Designing an antibody Fv against a TfoX/Sxy family protein

The target was a TfoX/Sxy family protein from Gammaproteobacteria: MKLRDMKGLGPKTEQQLMAIGIQSPEDLKRIGAVPVFLQLQRTRGTAVSLNFLYALVGAIENKSWQEIAKTEKSRLIQELEGYKEFANHNQDGDSHFTW

The starting Fv, numbered sequentially along each chain, was: VH: QVQLQQSGADLVRPGASVKLSCTASGFTSTKSSRHWVKQRPEQGLEWIGRIELEKGITKYAPKFQDKATLTADTSSNTAYLQLSSLTSEDTAVYYCGRLGRRDSWGQGTTLTVSS VL: DIVMTQSQKLMSTSVGDRVSITCKASQIILMFLAWYQQKPGQSPKPLIYLATTRYTGVPDRFTGSGSGTDFTLTINNVQSDDLADYFCLQFARLVYTFGAGTKLELK

Modelled complex:
Amino acid sequence: MKLRDMKGLGPKTEQQLMAIGIQSPEDLKRIGAVPVFLQLQRTRGTAVSLNFLYALVGAIENKSWQEIAKTEKSRLIQELEGYKEFANHNQDGDSHFTW
Amino acid sequence: QVQLQQSGADLVRPGASVKLSCTASGFTSTKSSRHWVKQRPEQGLEWIGRIELEKGITKYAPKFQDKATLTADTSSNTAYLQLSSLTSEDTAVYYCGRLGRRDSWGQGTTLTVSS
Amino acid sequence: DIVMTQSQKLMSTSVGDRVSITCKASQIILMFLAWYQQKPGQSPKPLIYLATTRYTGVPDRFTGSGSGTDFTLTINNVQSDDLADYFCLQFARLVYTFGAGTKLELK
């Protein structure tokens, strides 16, 4: 099974994941969606939508990103907050990181 | 500048419990996490866990889940590390810190567990 | 848990030298690595975060490199003030882990 074959992922997302060293669905599952999302955000140099984070979680859990947004948003926001300590913050409560 | 003041050195008996404190002053937000780190001379640094002061949300390293309890008092911007069922393996310097971009560490608290 | 391995426990150097301290993660940790310096009797001090970014006030002679699993802290033009213990820290998961440390001493 390739990364592009995971639910909600495609060839473009696969290319982005491989560029940061994620070669397989097993790698994505082992690392987790949140650190991967943040690494991709840093690589792009701009904010990336939380919908993309939900899509990564959905790929891992075989669920739509809409279902993840509905049922797991609070948990994911809390996990993101754990990484904000290393982000470049100029504003309170910002869900987008600047690196 | 942010300063983290830790409680003084402590000498305790095996089997007892101890509660170490860490109070922040300066620009520190209670929304940031306070981390605890154990250091023994030959064991290096070991991350114990963190507490997000405002919401009380904790995370522990598996090794410390049954040893350590993290609590906080947001009104005084103070984090606490309680260590239970003390043994000689708990003799160490304990640091509290804010890790990350605005990194700051307390001075450390020496805990000695001795008969 | 992610194990962080610093294979050299002790490194001897001379003032003016270039020294490289390595840190290997047991799993891919992407960019989520920090470096700390600790001198005897002092708290750890931050040097590098996100693998390559220097903290404010850290001299340019300290350089972080690597990503994925293999990371290096390089100290160019070593000064006597740089003689210390150096630790890596991974923060790629909710549970953080330190490397065991590398002591840098003068020959």
């Amino acid at each position: 099974m390739k990364l592009r074959d995971m639910k909600g992922l495609g060839p473009k997302t696969e290319q982005q994941l491989m560029a940061i060293g994620i070669q397989s669905p097993e790698d994505l599952k082992r690392i987790g969606a949140v650190p991967v999302f943040l690494q991709l955000q840093r690589t792009r140099g701009t904010a990336v939508s939380l919908n993309f984070l939900y899509a990564l979680v959905g790929a891992i859990e075989n669920k739509s990103w809409q279902e993840i947004a509905k049922t797991e948003k609070s948990r994911l926001i809390q996990e993101l907050e754990g990484y904000k300590e290393f982000a470049n913050h100029n504003q309170d409560g910002d869900s987008h990181f600047t690196w | 500048q942010v300063q983290l003041q830790q409680s003084g050195a402590d000498l305790v008996r095996p089997g007892a419990s101890v509660k170490l404190s860490c109070t922040a002053s300066g620009f520190t937000s209670t929304k940031s996490s306070r981390h605890w780190v154990k250091q023994r001379p030959e064991q290096g640094l070991e991350w114990i866990g963190r507490i997000e002061l405002e919401k009380g949300i904790t995370k522990y390293a598996p090794k410390f889940q049954d040893k350590a309890t993290l609590t906080a008092d947001t009104s005084s911007n103070t984090a606490y590390l309680q260590l239970s069922s003390l043994t000689s393996e708990d003799t160490a310097v304990y640091y509290c810190g804010r890790l990350g971009r605005r990194d700051s560490w307390g001075q450390g608290t020496t805990l000695t567990v001795s008969s | 848990d992610i194990v962080m391995t610093q294979s050299q426990k002790l490194m001897s150097t001379s003032v003016g030298d270039r020294v490289s301290i390595t840190c290997k993660a047991s799993q891919i940790i992407l960019m989520f690595l920090a470096w700390y310096q600790q001198k005897p009797g002092q708290s750890p001090k931050p040097l590098i975060y996100l693998a390559t970014t220097r903290y404010t006030g850290v001299p340019d002679r300290f350089t972080g490199s690597g990503s994925g699993t293999d990371f290096t802290l390089t100290i160019n033009n070593v000064q006597s003030d740089d003689l210390a213990d150096y630790f890596c820290l991974q923060f790629a998961r909710l549970v953080y882990t330190f490397g065991a440390g590398t002591k840098l001493e003068l020959k």

All structures and changes in binding described here came from prediction, and none from measurement.

The first mutant, H:S32Y, was predicted to be neutral. (H: and L: mark the binder's heavy and light chains; target residues have no prefix.) In CDR-H1, the serine had made no lasting contact, whereas the longer tyrosine reached K84. The extra contact brought no clear benefit, so the starting design remained the running best.

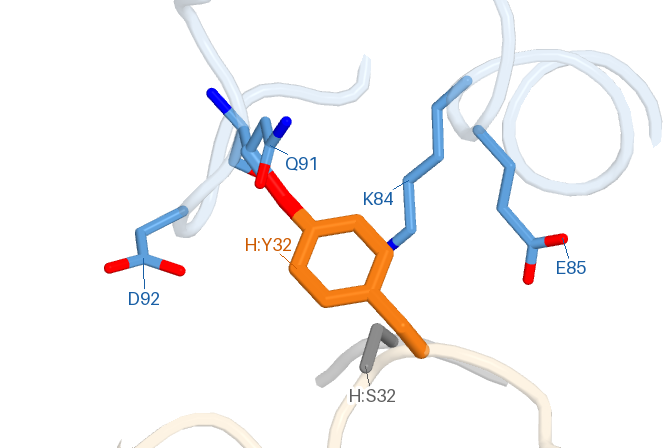
H:S32Y is shown with target K84, E85, Q91 and D92, with the old side chain gray, the new one orange and target residues blue. Throughout, dashed lines are the polar contacts of just the one model drawn; a bond that most other predictions lack is treated as absent in the text.

L:L30S, in CDR-L1, was predicted to be severely damaging. The leucine had nestled against I31, V36 and Q39. The serine instead hydrogen-bonded to E79 in a shifted pose, and H:H35 and H:R101 lost their hydrogen bonds to E85. A small polar side chain probably could not anchor the loop on that largely hydrophobic patch, and the leucine stayed.

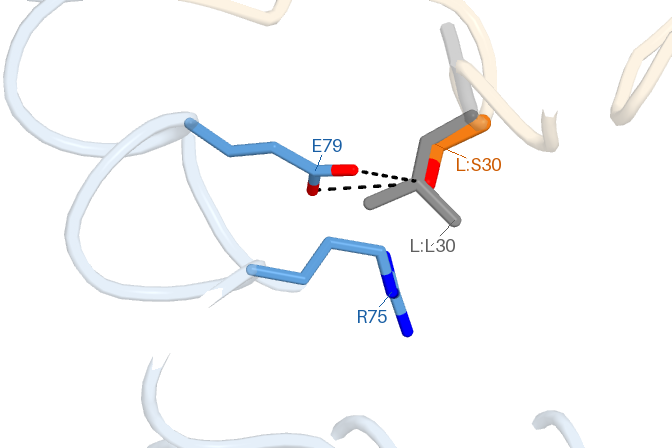
L:L30S is shown with target R75 and E79, the old binder overlaid on the new pose.

With L:F32Y, also in CDR-L1, the modelled interface improved. The phenylalanine had rested against P35, L38 and Y83. Tyrosine kept the contacts with P35 and Y83 and added a hydrogen bond to the P35 backbone. Its hydroxyl plausibly supplied a polar anchor while the ring went on packing between the target helices. This mutant became the running best.

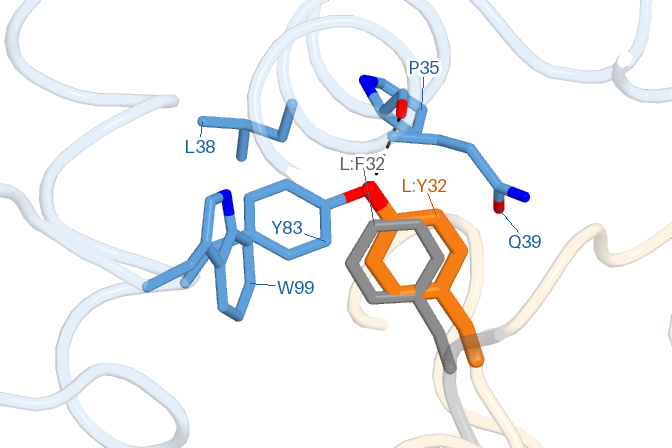
L:F32Y is shown with target P35, L38, Q39, Y83 and W99.

The mutant L:F91Y, in CDR-L3, underperformed badly in silico. Either ring lay against F86, so the local contacts did not explain the drop. Elsewhere, contacts rearranged: among other changes, H:R101 left F86, and L:M31 lost its hydrogen bond to Q39 and its contact with R42. The swap was discarded.

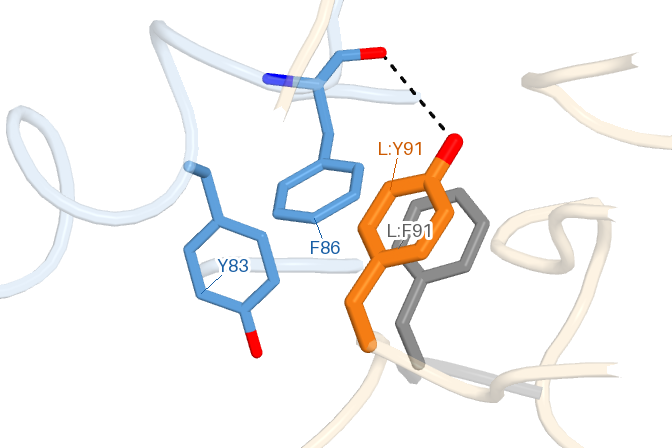
L:F91Y is shown with target Y83 and F86.

H:G100D, in CDR-H3, was predicted to be strongly deleterious. The glycine had only grazed E85 and F86, while aspartate pressed a negative charge against E85. Repulsion between the carboxylates was a likely cost, perhaps alongside crowding of the loop. The light chain also lost contacts with W99, and the glycine was retained.

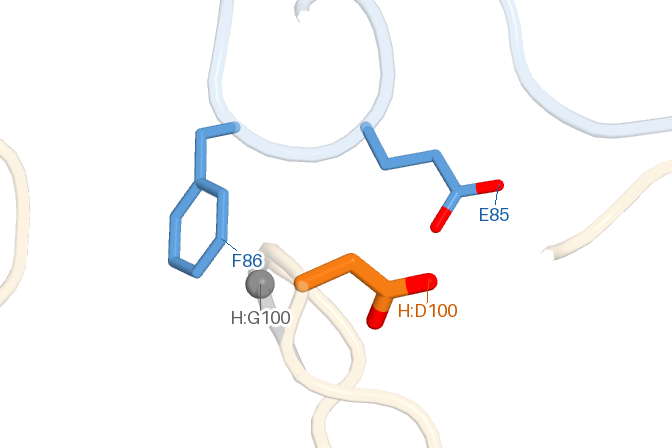
H:G100D is shown beside target E85 and F86.

Under the CDR-L1 pair L:M31I/L:Y32F, the modelled interface deteriorated sharply. Methionine had touched Q39, R42 and W99 and made a backbone hydrogen bond to Q39; isoleucine kept only the packing against Q39. Phenylalanine gave up the hydrogen bond to P35, although it reached W99. Undoing the earlier gain probably contributed, but the isoleucine's share could not be separated. Neither swap was kept.

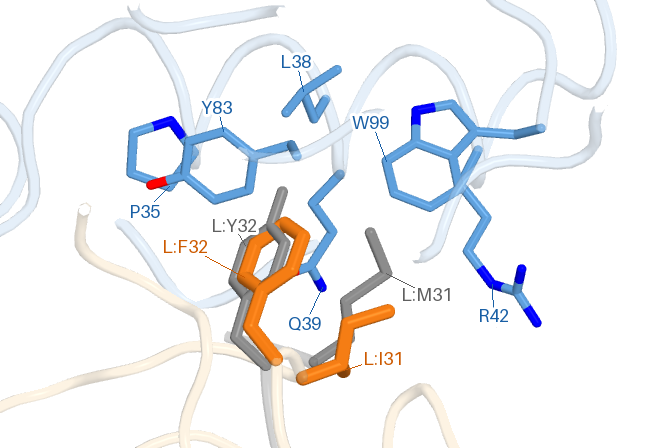
L:M31I/L:Y32F is shown with target P35, L38, Q39, R42, Y83 and W99.

H:T28D, in CDR-H1, was predicted to be harmless. Neither threonine nor aspartate engaged the target consistently, which was presumably why the new charge mattered little. The running best was unchanged.

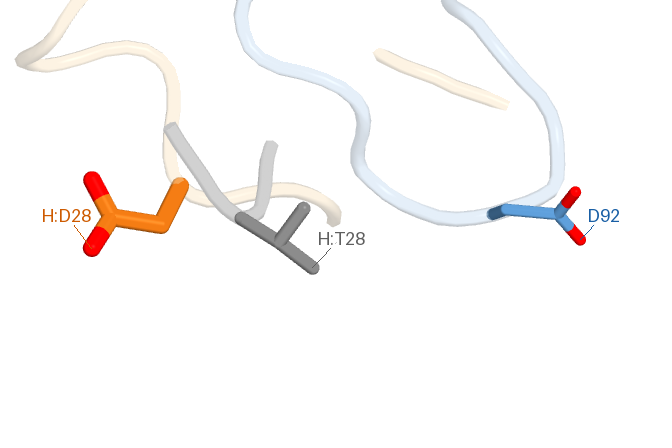
H:T28D is shown with target D92.

The CDR-L3 swap L:Y96E was predicted to be very harmful. The tyrosine had only brushed F86, and the mutant could not be placed reliably on the target, so its contacts offered no explanation. A charge may have been poorly suited to the surroundings of that aromatic ring. The tyrosine stayed.

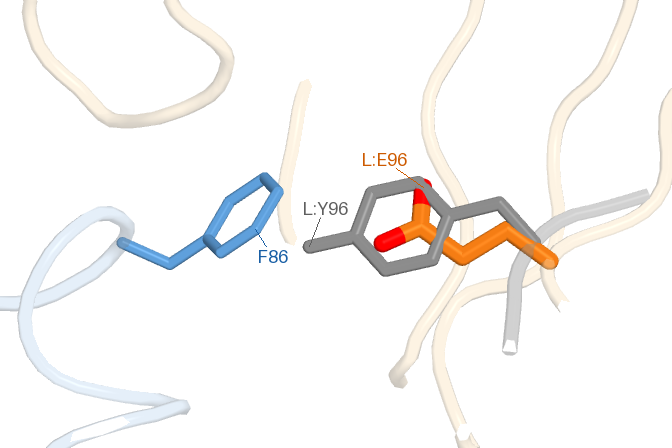
L:Y96E is shown with target F86, the mutant overlaid on the earlier design's pose.

H:G100R/L:L94F, spanning CDR-H3 and CDR-L3, underperformed the running best in silico. Arginine reached N88, where glycine had merely skimmed E85 and F86, but neighbouring H:R101 lost contacts with E85, F86 and N88. Meanwhile, phenylalanine failed to maintain the leucine's packing against G82 and Y83. Either larger side chain could have been responsible, and both were dropped.

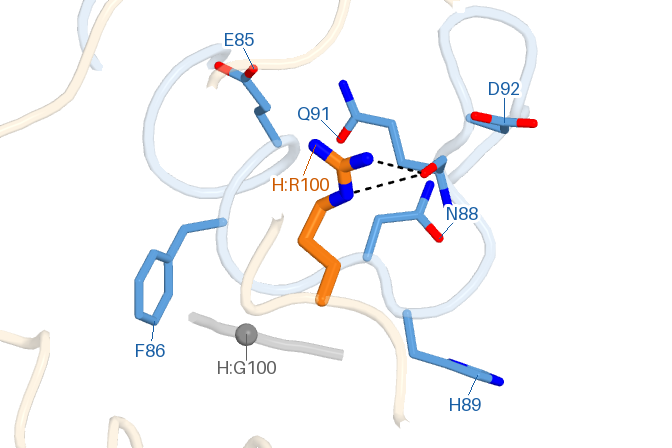
H:G100R is shown with target E85, F86, N88, H89, Q91 and D92.

L:L50I, in CDR-L2, was predicted to be deleterious. Isoleucine still lay against R42 and W99, but the leucine's backbone hydrogen bond to R42 disappeared, as did the bond from L:T53 to that arginine. Branching next to the backbone may have nudged the loop out of position. The leucine was retained.

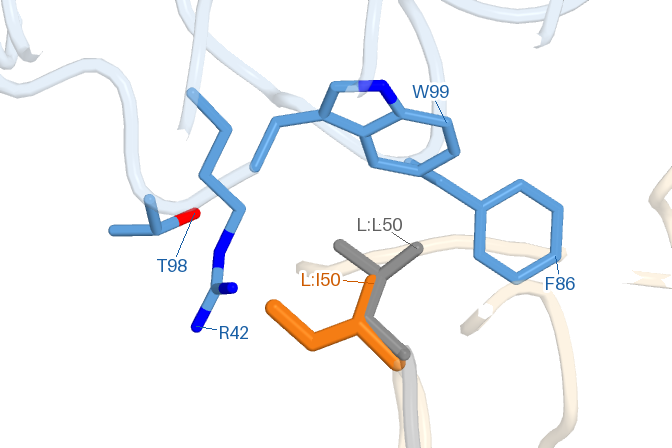
L:L50I is shown with target R42, F86, T98 and W99.

L:A92V, in CDR-L3, was predicted to be advantageous. Alanine had offered a backbone hydrogen bond to Y83; in this model, valine leaned on P35 instead, while L:I28 moved from G21 to I31. The slightly larger hydrophobic side chain probably filled space beside the proline ring. The swap joined L:F32Y in the running best.

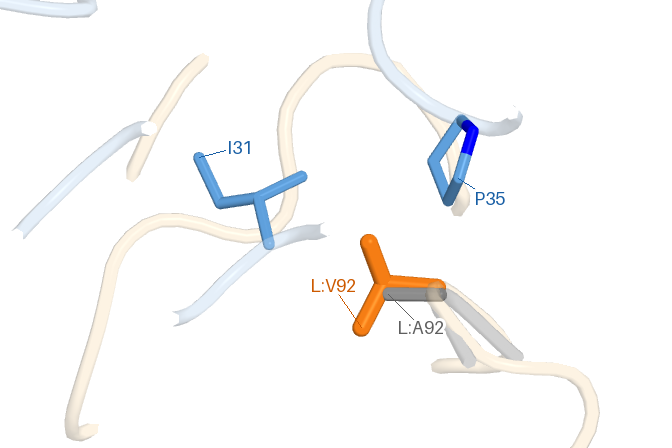
L:A92V is shown with target I31 and P35.

On this new background, L:F91Y was predicted to be tolerated. Tyrosine kept the phenylalanine's contact with F86 and added Y83, while the heavy chain traded contacts around E85 and F86. The same swap had been very harmful in silico before L:A92V, so its effect appeared to depend on its neighbour. Offering no clear gain, it was not carried forward.

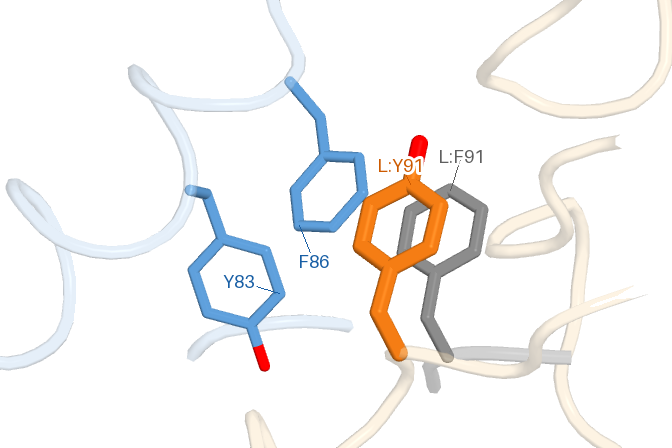
L:F91Y is shown beside target Y83 and F86.

With H:R102P, in CDR-H3, the modelled interface held about level. Arginine had made only glancing contact with E85, and proline had no stable partner. H:R101 lost contacts with E85, F86 and N88, but H:L99 and L:L89 met F86 and L:Y49 met A87, possibly compensating. The running best stood.

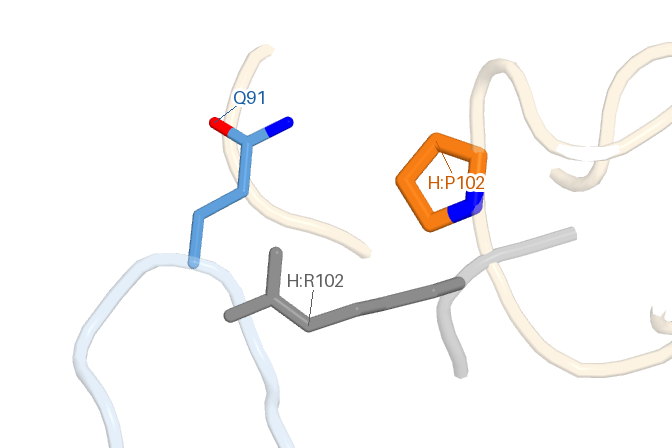
H:R102P is shown with target Q91.

The CDR-L1 pair L:I28R/L:M31T outperformed the running best in silico. Arginine exchanged the isoleucine's packing against D27 and I31 for a hydrogen bond to the G21 backbone. Threonine shed the methionine's packing against Q39, R42 and W99 but still hydrogen-bonded to Q39. Elsewhere, L:Y32 gained a hydrogen bond to W99 and H:H35 regained one to E85. The smaller threonine may have let W99 approach the tyrosine, but neither swap was tested alone. Both were carried forward.

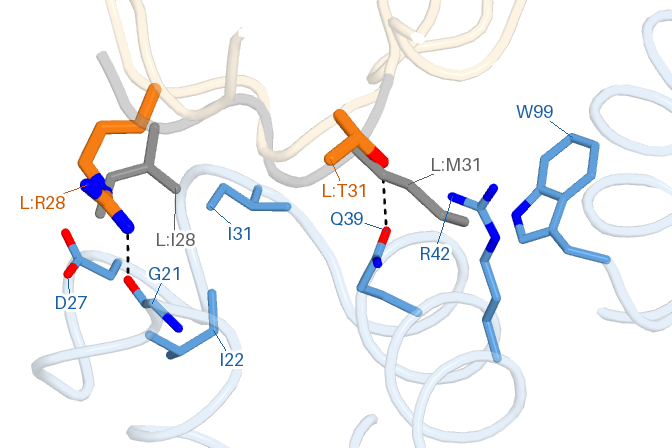
L:I28R/L:M31T is shown with target G21, I22, D27, I31, Q39, R42 and W99.

H:R101M/L:L50V, in CDR-H3 and CDR-L2, was predicted to be highly damaging. Arginine had hydrogen-bonded to N90 and the backbones of E85 and A87. In a different pose, methionine lay against A87 and N90 and bonded to F86 backbone to backbone. Valine lost the leucine's hold on R42 and W99. The missing polar groups, the shorter reach or both could have been to blame, and the pair was rejected.

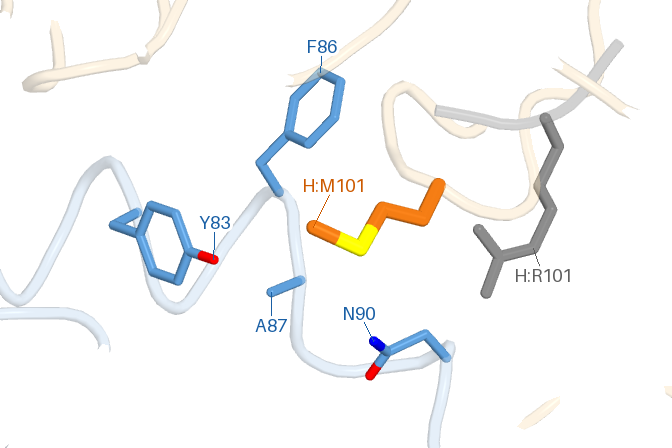
H:R101M is shown with target Y83, F86, A87 and N90, the old binder overlaid on the new pose.

The best design overall carried L:I28R/L:M31T/L:F32Y/L:A92V. It far outperformed the starting Fv in silico, and its interface was modelled with confidence. Its sequence was: VH: QVQLQQSGADLVRPGASVKLSCTASGFTSTKSSRHWVKQRPEQGLEWIGRIELEKGITKYAPKFQDKATLTADTSSNTAYLQLSSLTSEDTAVYYCGRLGRRDSWGQGTTLTVSS VL: DIVMTQSQKLMSTSVGDRVSITCKASQRILTYLAWYQQKPGQSPKPLIYLATTRYTGVPDRFTGSGSGTDFTLTINNVQSDDLADYFCLQFVRLVYTFGAGTKLELK

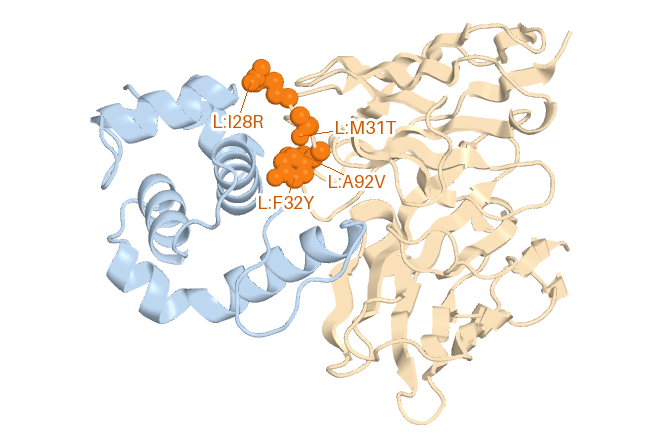
The final complex is shown with the target pale blue, the binder pale orange and the side chains changed from the start as orange spheres.

Against the target's helical surface, the predictions favored hydrophobic packing edged with hydrogen bonds. That meant leucine at L:30 against I22, I31 and Q39, tyrosine at L:32 to pack and bond with P35 and W99, and a compact valine at L:92 beside P35. Arginine at L:28 and threonine at L:31 were favored as a pair. Leucine was preferred at L:50, against R42 and W99, with L:T53 bonding to R42.

From E85 to N90, the favored model surrounded F86 with aromatic and aliphatic side chains, including L:Y49, L:F91, L:Y96 and H:L99, and offered hydrogen bonds from H:S33, H:H35 and H:R101. H:28, H:32 and H:102 accepted the swaps tried without benefit, and tyrosine at L:91 was tolerated only beside valine at L:92. The predictions argued against a small polar residue at L:30, branching near the backbone at L:50, replacing the glycine at H:100, and acidic side chains close to E85 and F86.